Fitting a minibinder to a Moraxella DUF2147 protein

The starting design is an 88-residue minibinder that lays a long loop across its target, a DUF2147 domain-containing protein from Moraxella. Its first helix and the loop after it rest on a neighbouring patch. All structures and outcomes here are computed predictions, with no laboratory measurement behind them.

The target sequence, possibly one domain of the protein: MKFATKLMAIGAGVLLSASAMAADPIVGKWKMTEKGEAKAIITISQSGDKFVGVMTKGLTEKAKKTEGRTILTDIQSQGGGKYKGKGEHPTLRIKGTVNITVSGNNLTIKSITGTQTGVRQ

The starting binder: EEEEDAGVSFLFDDVEENELNIINNIAKIIVLQYANDGDFDDLEIDSKDPIAKKVKKEGKKAKKKAKNKKEFKKAFKQALKKLKKELQ

Predicted structure:
């Protein structure tokens, strides 16, 4: 079974690549809270070598109006569960730096207006 | 110290698109950035939005004149009053 073992090692390499893309700690759905209020569920996915975040569900009146909007772009891993990229507000037509930390089922975004926290869904 | 609320979540909240709301919300974000970091260069403005550019330009002028946070807020607030008057 040495051939099958070597093929499994090649498959493990491929599986590792797929796991890195699918299992990156930042990827998934996150229920976001700001100032003690649940605001939104965002979905973060991989786009090439970077990550993007979309508002997939608004939990407040103001957030519901932004459903479907891309709010995080150019998110890049910095290592150690840390990420850096841009937050966008299309109505105000501004972008600002966001720093993101992921630890287990917890996500923290430090944006230009403060800190938001998320729990993996 | 209670006036550092931006009034809008940058990432999550929609904002009605009118000139006054744009001015007020960008200004609150600039004041918050200044208070946290001493500048607001991280705030990127779409080059096609003349109102947002004017607000940031007035922020930069106020930053040059101000020696502290209080002076910045006062100078910036006065500059924004003039801008709002010119637009109405």
């Amino acid at each position: 079974m040495k051939f099958a073992t070597k093929l499994m090692a090649i498959g493990a390499g491929v599986l590792l690549s797929a796991s890195a893309m699918a299992a990156d700690p930042i990827v998934g759905k996150w229920k976001m809270t700001e100032k003690g209020e649940a605001k939104a569920i965002i979905t973060i996915s991989q786009s090439g070598d970077k990550f993007v975040g979309v508002m997939t569900k608004g939990l407040t009146e103001k957030a519901k109006k932004t459903e479907g909007r891309t709010i995080l772009t150019d998110i890049q891993s910095q290592g150690g569960g840390k990420y850096k990229g841009k937050g966008e507000h299309p109505t105000l037509r501004i972008k600002g730096t966001v720093n993101i930390t992921v630890s287990g089922n917890n996500l923290t975004i430090k944006s230009i207006t403060g800190t938001q926290t998320g729990v993996r869904q | 110290e209670e006036e550092e609320d931006a009034g809008v979540s940058f990432l999550f909240d929609d904002v009605e698109e009118n000139e006054l709301n744009i001015i007020n919300n960008i200004a609150k974000i600039i004041v918050l950035q200044y208070a946290n970091d001493g500048d607001f260069d991280d705030l990127e403005i779409d080059s096609k939005d003349p109102i947002a550019k004017k607000v940031k330009k007035e922020g930069k002028k106020a930053k040059k004149k101000a020696k502290n946070k209080k002076e910045f807020k006062k100078a910036f607030k006065q500059a924004l009053k003039k801008l709002k008057k010119e637009l109405q």

In the long loop, binder residues F10, L11 and F12 lie against the target's strands and nearby loops, while D13 and E17 form salt bridges with the target's K39 and R93. The first helix meets the target's L92, I94, I112 and T113, and binder E44 pairs backbones with target K95. Each trial mutates the running best, which begins as this design.

What happens when E17L replaces an acid in the long loop with leucine? The result is a much better predicted binder and becomes the running best. The glutamate lay against the target's T91 and paired with R93, whereas the leucine rests on L92. Binder V15 also gains a backbone hydrogen bond to target T91. A nonpolar neighbour for L92 seems to be worth more here than the salt bridge.

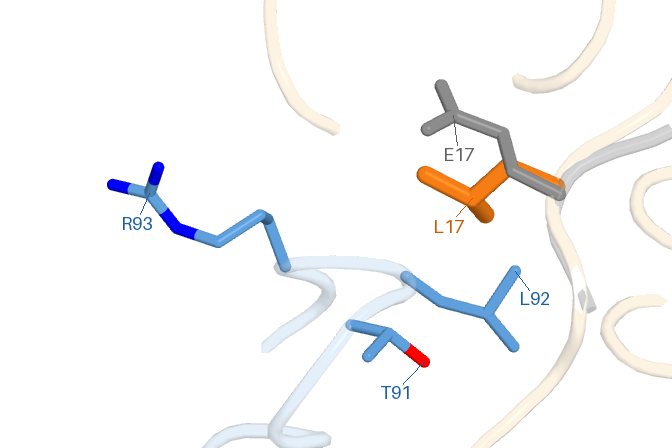
E17L beside the target's T91, L92 and R93, with the old side chain in gray, the new one in orange and target residues in blue. Here and below, any dashes link polar atoms that lie close in one sampled model; a bond that most other predictions lack is treated as absent in the text.

How does L43Y fare in the loop after the first helix? It gives a much poorer predicted binder. The leucine only grazes the target's I94, K95, G96 and I112, and the tyrosine keeps just a light touch on K95. Binder F10 and I29 both lose target I112, so the bulkier ring may disturb the packing around it.

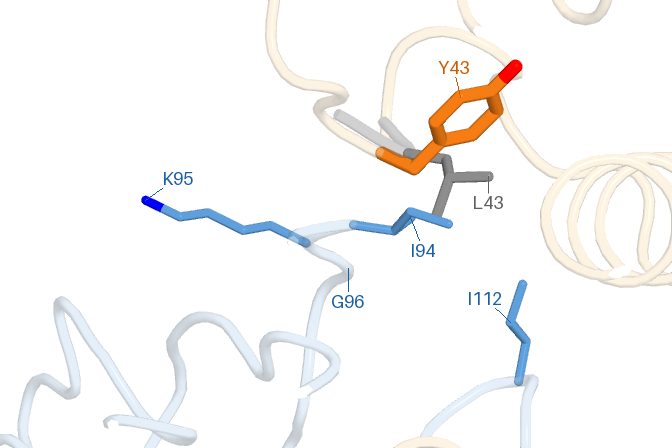
L43Y with the target's I94, K95, G96 and I112.

What about L17R together with D42M? This design is a much poorer predicted binder. The arginine still lies against target L92 and hydrogen bonds to its backbone, but brings a positive charge close to R93. In the loop after the helix, methionine trades the aspartate's hydrogen bond to target T97 for simple packing. Charge repulsion and the missing bond are both plausible costs, and the trial cannot separate them.

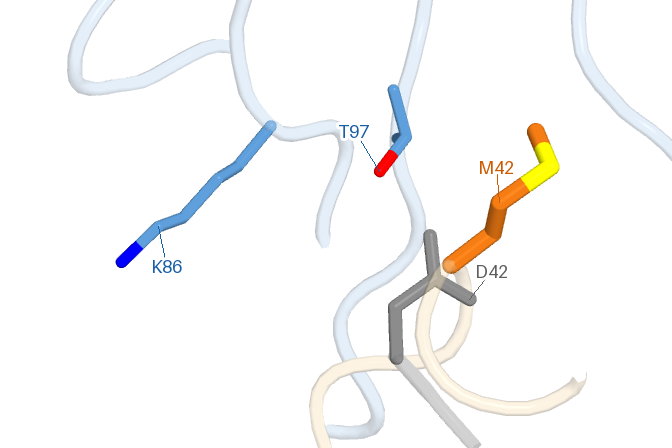
D42M with the target's K86 and T97.

Where does combining L11K and L43I lead? It leads to a poorer predicted binder. Binder L11 sat among the target's I71, L72, G87 and I109, a largely nonpolar site ill suited to a charge, and the lysine lies against H89 instead. The isoleucine at 43 only brushes target I94 and K95. Leaving the nonpolar site probably hurts, though either mutation could contribute.

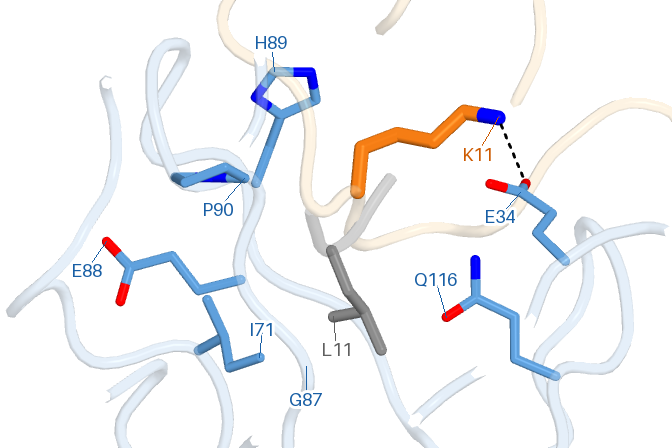
L11K with target residues including I71, G87, E88 and H89.

What does D14P do in the long loop? The design is about as good a predicted binder as before, and the running best stays. The aspartate shared a backbone hydrogen bond with the target's K62 and touched K65 and T66. Proline, which has no backbone NH, loses that bond but settles against K62, T66, P90 and T91. The new packing may offset the loss.

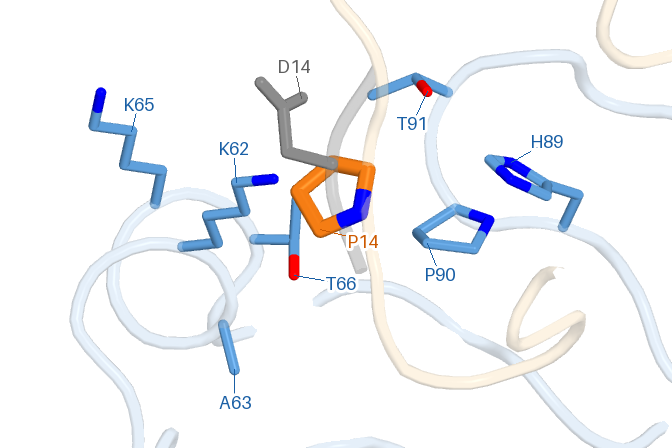
D14P with target residues including K62, T66, P90 and T91.

How do L32G and D42E work as a pair? They make a much poorer predicted binder. In the first helix, L32 leaned on the target's T113, and glycine makes no lasting contact. Glutamate at 42 keeps the hydrogen bond to target T97. The glycine is the likelier cause, since it removes packing and tends to destabilize helices, but it is not tested alone.

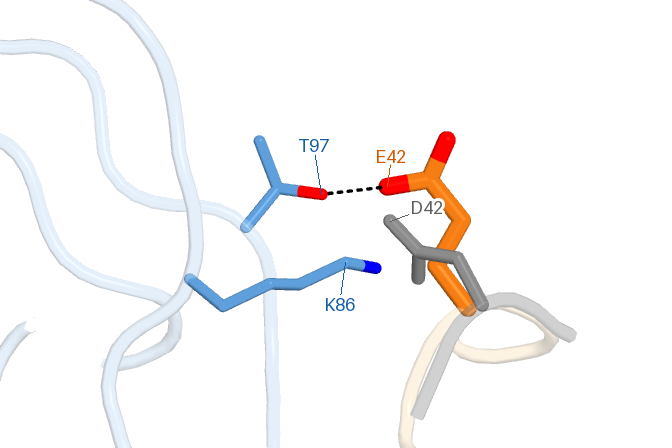
D42E with the target's K86 and T97.

What if two loop acids are lengthened, with D13E and D42E? The design is a better predicted binder, and both mutations enter the running best. E13 keeps the aspartate's salt bridge to target K39, its contact with K62 and its backbone bond to H89. It also packs against K39 and A63 and hydrogen bonds to T60, while E42 still bonds to target T97. The extra reach at 13 is an appealing explanation, although the gain belongs to the pair.

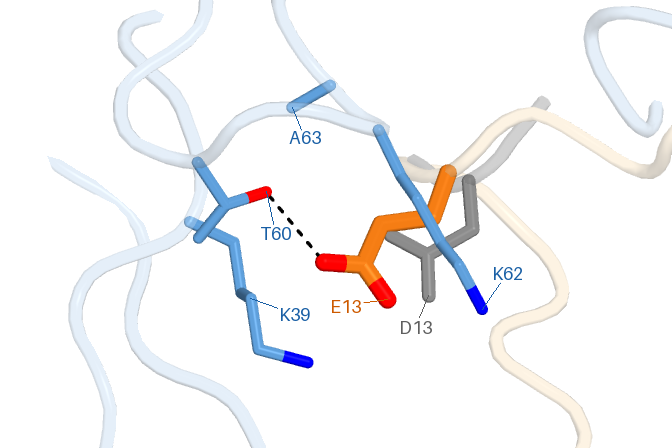
D13E with the target's K39, T60, K62 and A63.

What comes of F12R in the long loop? A much poorer predicted binder results. The phenylalanine filled a broad site formed by the target's M32, E34, K39, A40, M55, I71 and Q116, with its backbone bonded to T66. Of these, arginine keeps only E34. Its backbone bonds to H89 instead, and its charge sits near target K35. The site appears to need a nonpolar ring that arginine cannot imitate.

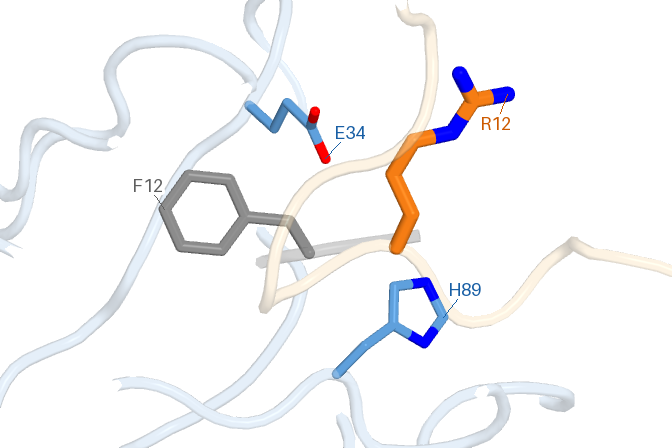
F12R with the target's E34 and H89, the old binder laid onto the new pose.

How does L43V compare with the running best? It is a much poorer predicted binder. Leucine now packs against the target's I94, while the shorter valine only skims K95 and I112. Binder I45 loses target I94 as well. With tyrosine, isoleucine and valine all appearing in poorer designs, this position seems to call for leucine's particular length and branching.

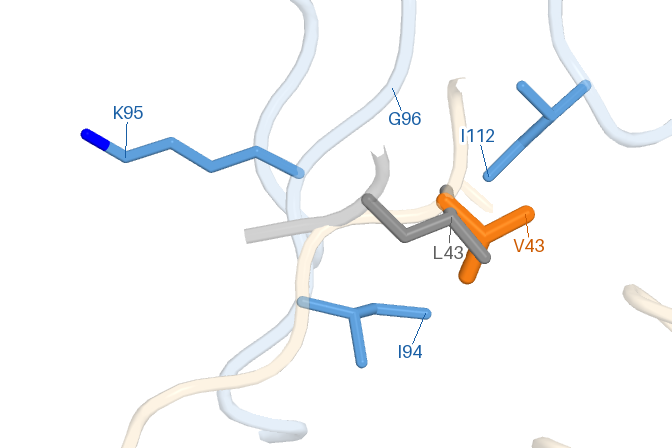
L43V with the target's I94, K95, G96 and I112.

What do F12W and L32M do together? The pair yields a much poorer predicted binder. Methionine preserves the helix's contact with target T113, but tryptophan leaves the phenylalanine's site altogether and just grazes target P90. Binder F10 and L11 lose contacts too. The larger ring probably does not fit, which would mean that size matters here as well as aromatic character, though the methionine may share the blame.

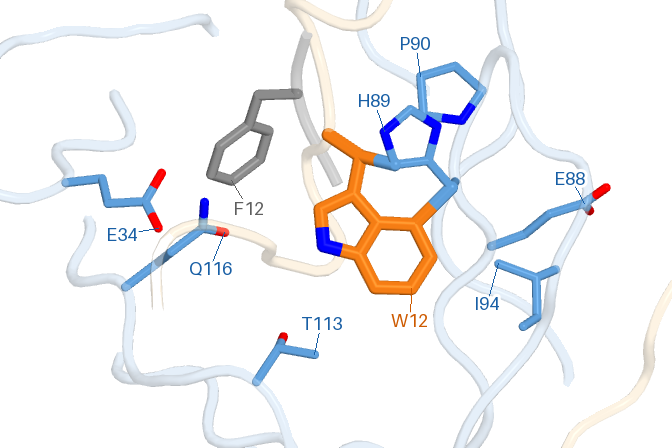
F12W with target residues including E34, H89, P90 and Q116.

And V15K with L17Y, both in the long loop? This is a much poorer predicted binder. Lysine keeps the valine's contact with target H89 and its backbone bond to T91, but loses L92. At 17, the leucine's light touch on target T91 and L92 becomes an equally light one on T91 and R93. Both positions thus let go of L92, which suggests that it favors aliphatic partners, though neither mutation is isolated.

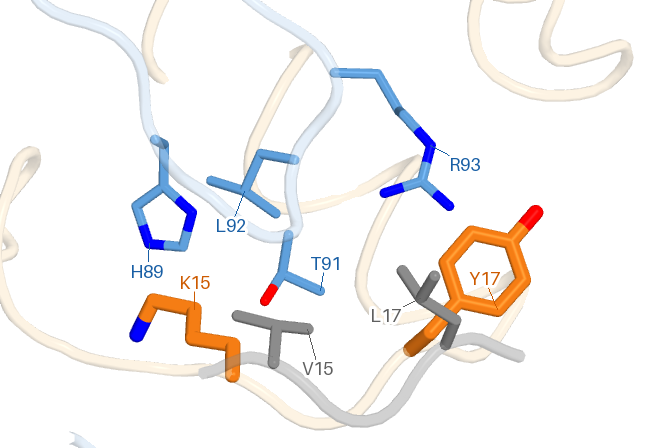
V15K and L17Y with the target's H89, T91, L92 and R93.

What is the effect of E44A, in the loop after the helix? It makes the design a much poorer predicted binder. Alanine retains the backbone pairing with target K95, but gives up the glutamate's packing on that residue and its salt bridge to K86. The backbone bond alone is apparently not enough, and a long acidic side chain suits these neighbouring lysines.

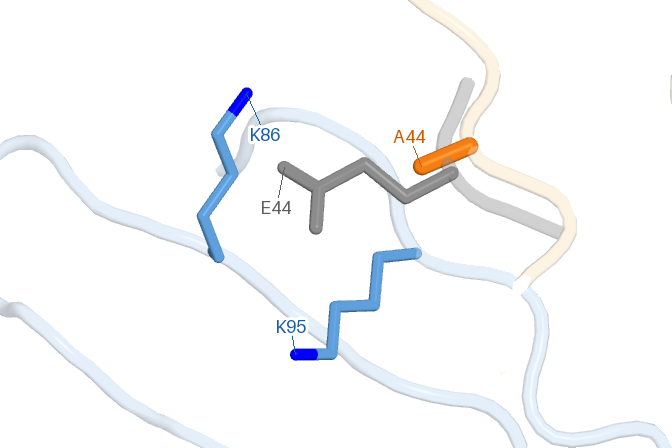
E44A with the target's K86 and K95.

How does the design respond to V8A, early in the long loop? It becomes a poorer predicted binder. Valine rested on the target's T113, and alanine finds no steady partner. Further along, binder S9, L11 and F12 lose contacts with target H89, L72 and E34, respectively. The valine may help seat this whole stretch.

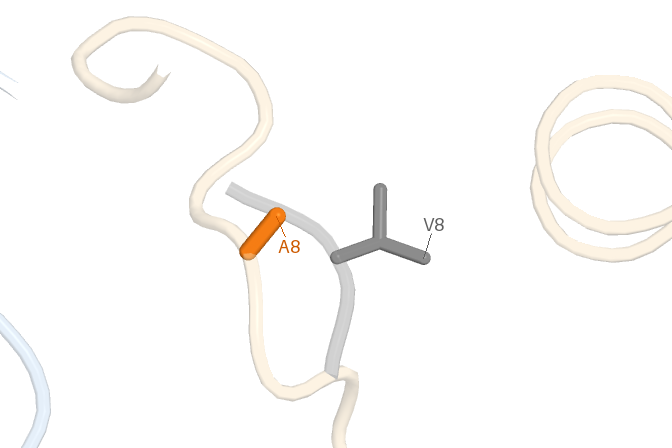
V8A, with the old binder laid onto the new pose and no target residue close enough to draw.

What follows from L11Q with V15Y? The outcome is a much poorer predicted binder. Before, L11 lay against the target's L72, G87 and I109, and V15 against H89 and L92. The mutant cannot be placed on the target with confidence, so its contacts offer no explanation. A polar side chain at 11 may be a liability, as suspected for lysine, but the tyrosine could also be responsible.

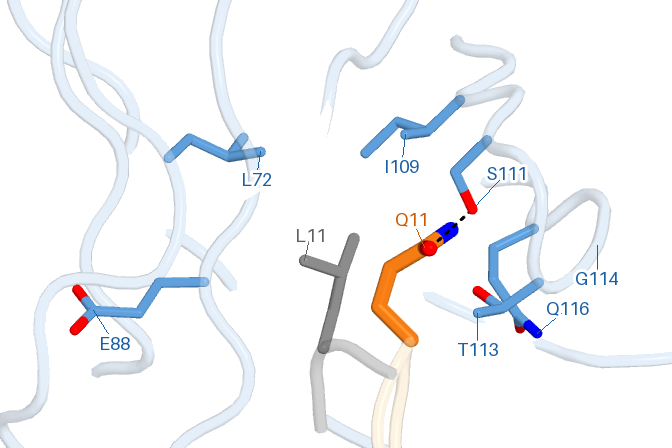
L11Q in an uncertain pose, with target residues including L72, I109 and S111.

How does D14P behave alongside I26T? The design is neither a better nor a poorer predicted binder to any clear degree, and neither mutation is kept. Proline again gives up the backbone bond to target K62, packing against K62, T66 and T91. In the first helix, threonine holds the isoleucine's contact with target I94 but loses L92. Both positions seem tolerant, unless opposite effects cancel.

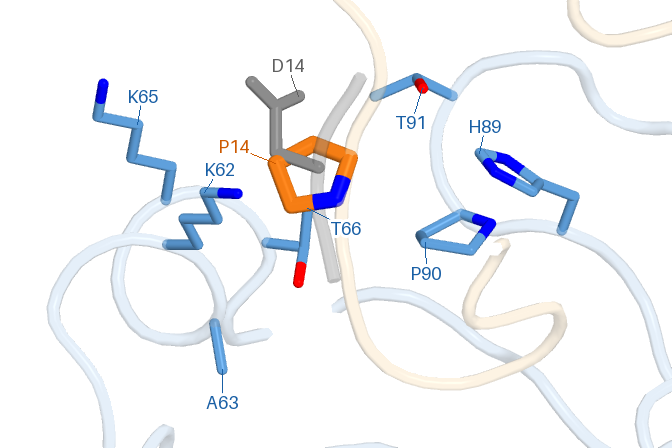
D14P with target residues including K62, T66 and T91.

What about L20S with I26T, both in the first helix? They give a better predicted binder, which becomes the running best. Neither leucine nor serine at 20 has a steady hold on the target. T26 again keeps target I94 and loses L92, and binder F10 regains I94 while a few other contacts lapse. These changes do not readily explain the gain, and neither mutation can be credited alone.

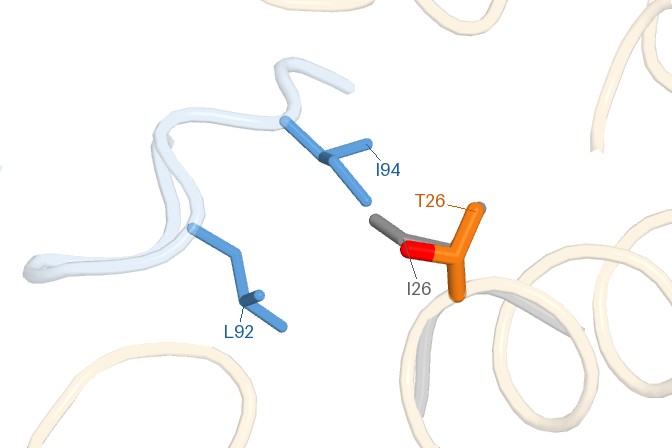
I26T with the target's L92 and I94.

That design is the best overall. It carries D13E, E17L, L20S, I26T and D42E, has a confidently modelled interface, and is a much better predicted binder than the start.

Its sequence: EEEEDAGVSFLFEDVELNESNIINNTAKIIVLQYANDGDFDELEIDSKDPIAKKVKKEGKKAKKKAKNKKEFKKAFKQALKKLKKELQ

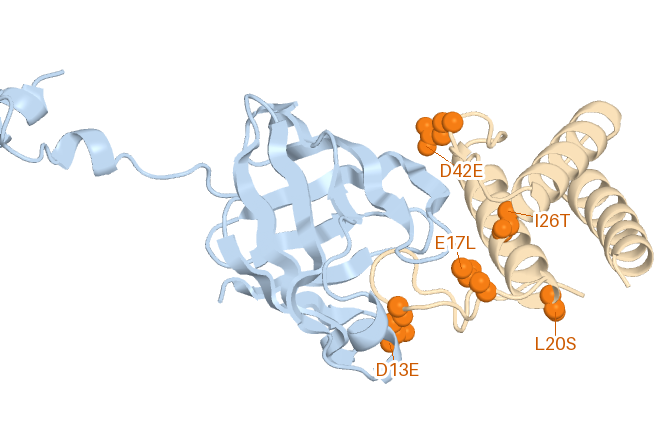
The whole final complex, with the target in pale blue, the binder in pale orange and the side chains that differ from the start as orange spheres.

For this target, the predictions favor a binder loop anchored by nonpolar side chains of the right size. That means phenylalanine at 12 for the site around target M32, A40 and I71, leucine at 11 against L72 and I109, and valine at 8 on T113. Binder F10 also makes broad contact but is never varied. Valine at 15 and leucine at 17 suit the target's H89 to L92 stretch, while leucines at 32 and 43 suit T113 and I94.

Acids are favored around this core: glutamate at 13 for target K39 and T60, an acid at 42 for T97, and glutamate at 44 beside K86 and K95, although its salt bridge is absent from the final model. Position 14 tolerates proline, and serine at 20 with threonine at 26 does well as a pair.

The predictions argue against arginine at 12, tyrosine or valine at 43, and alanine at 8 or 44. On the weaker evidence of paired mutations, they also disfavor polar side chains at 11, tryptophan at 12, positive charges or tyrosine at 15 and 17, and glycine at 32.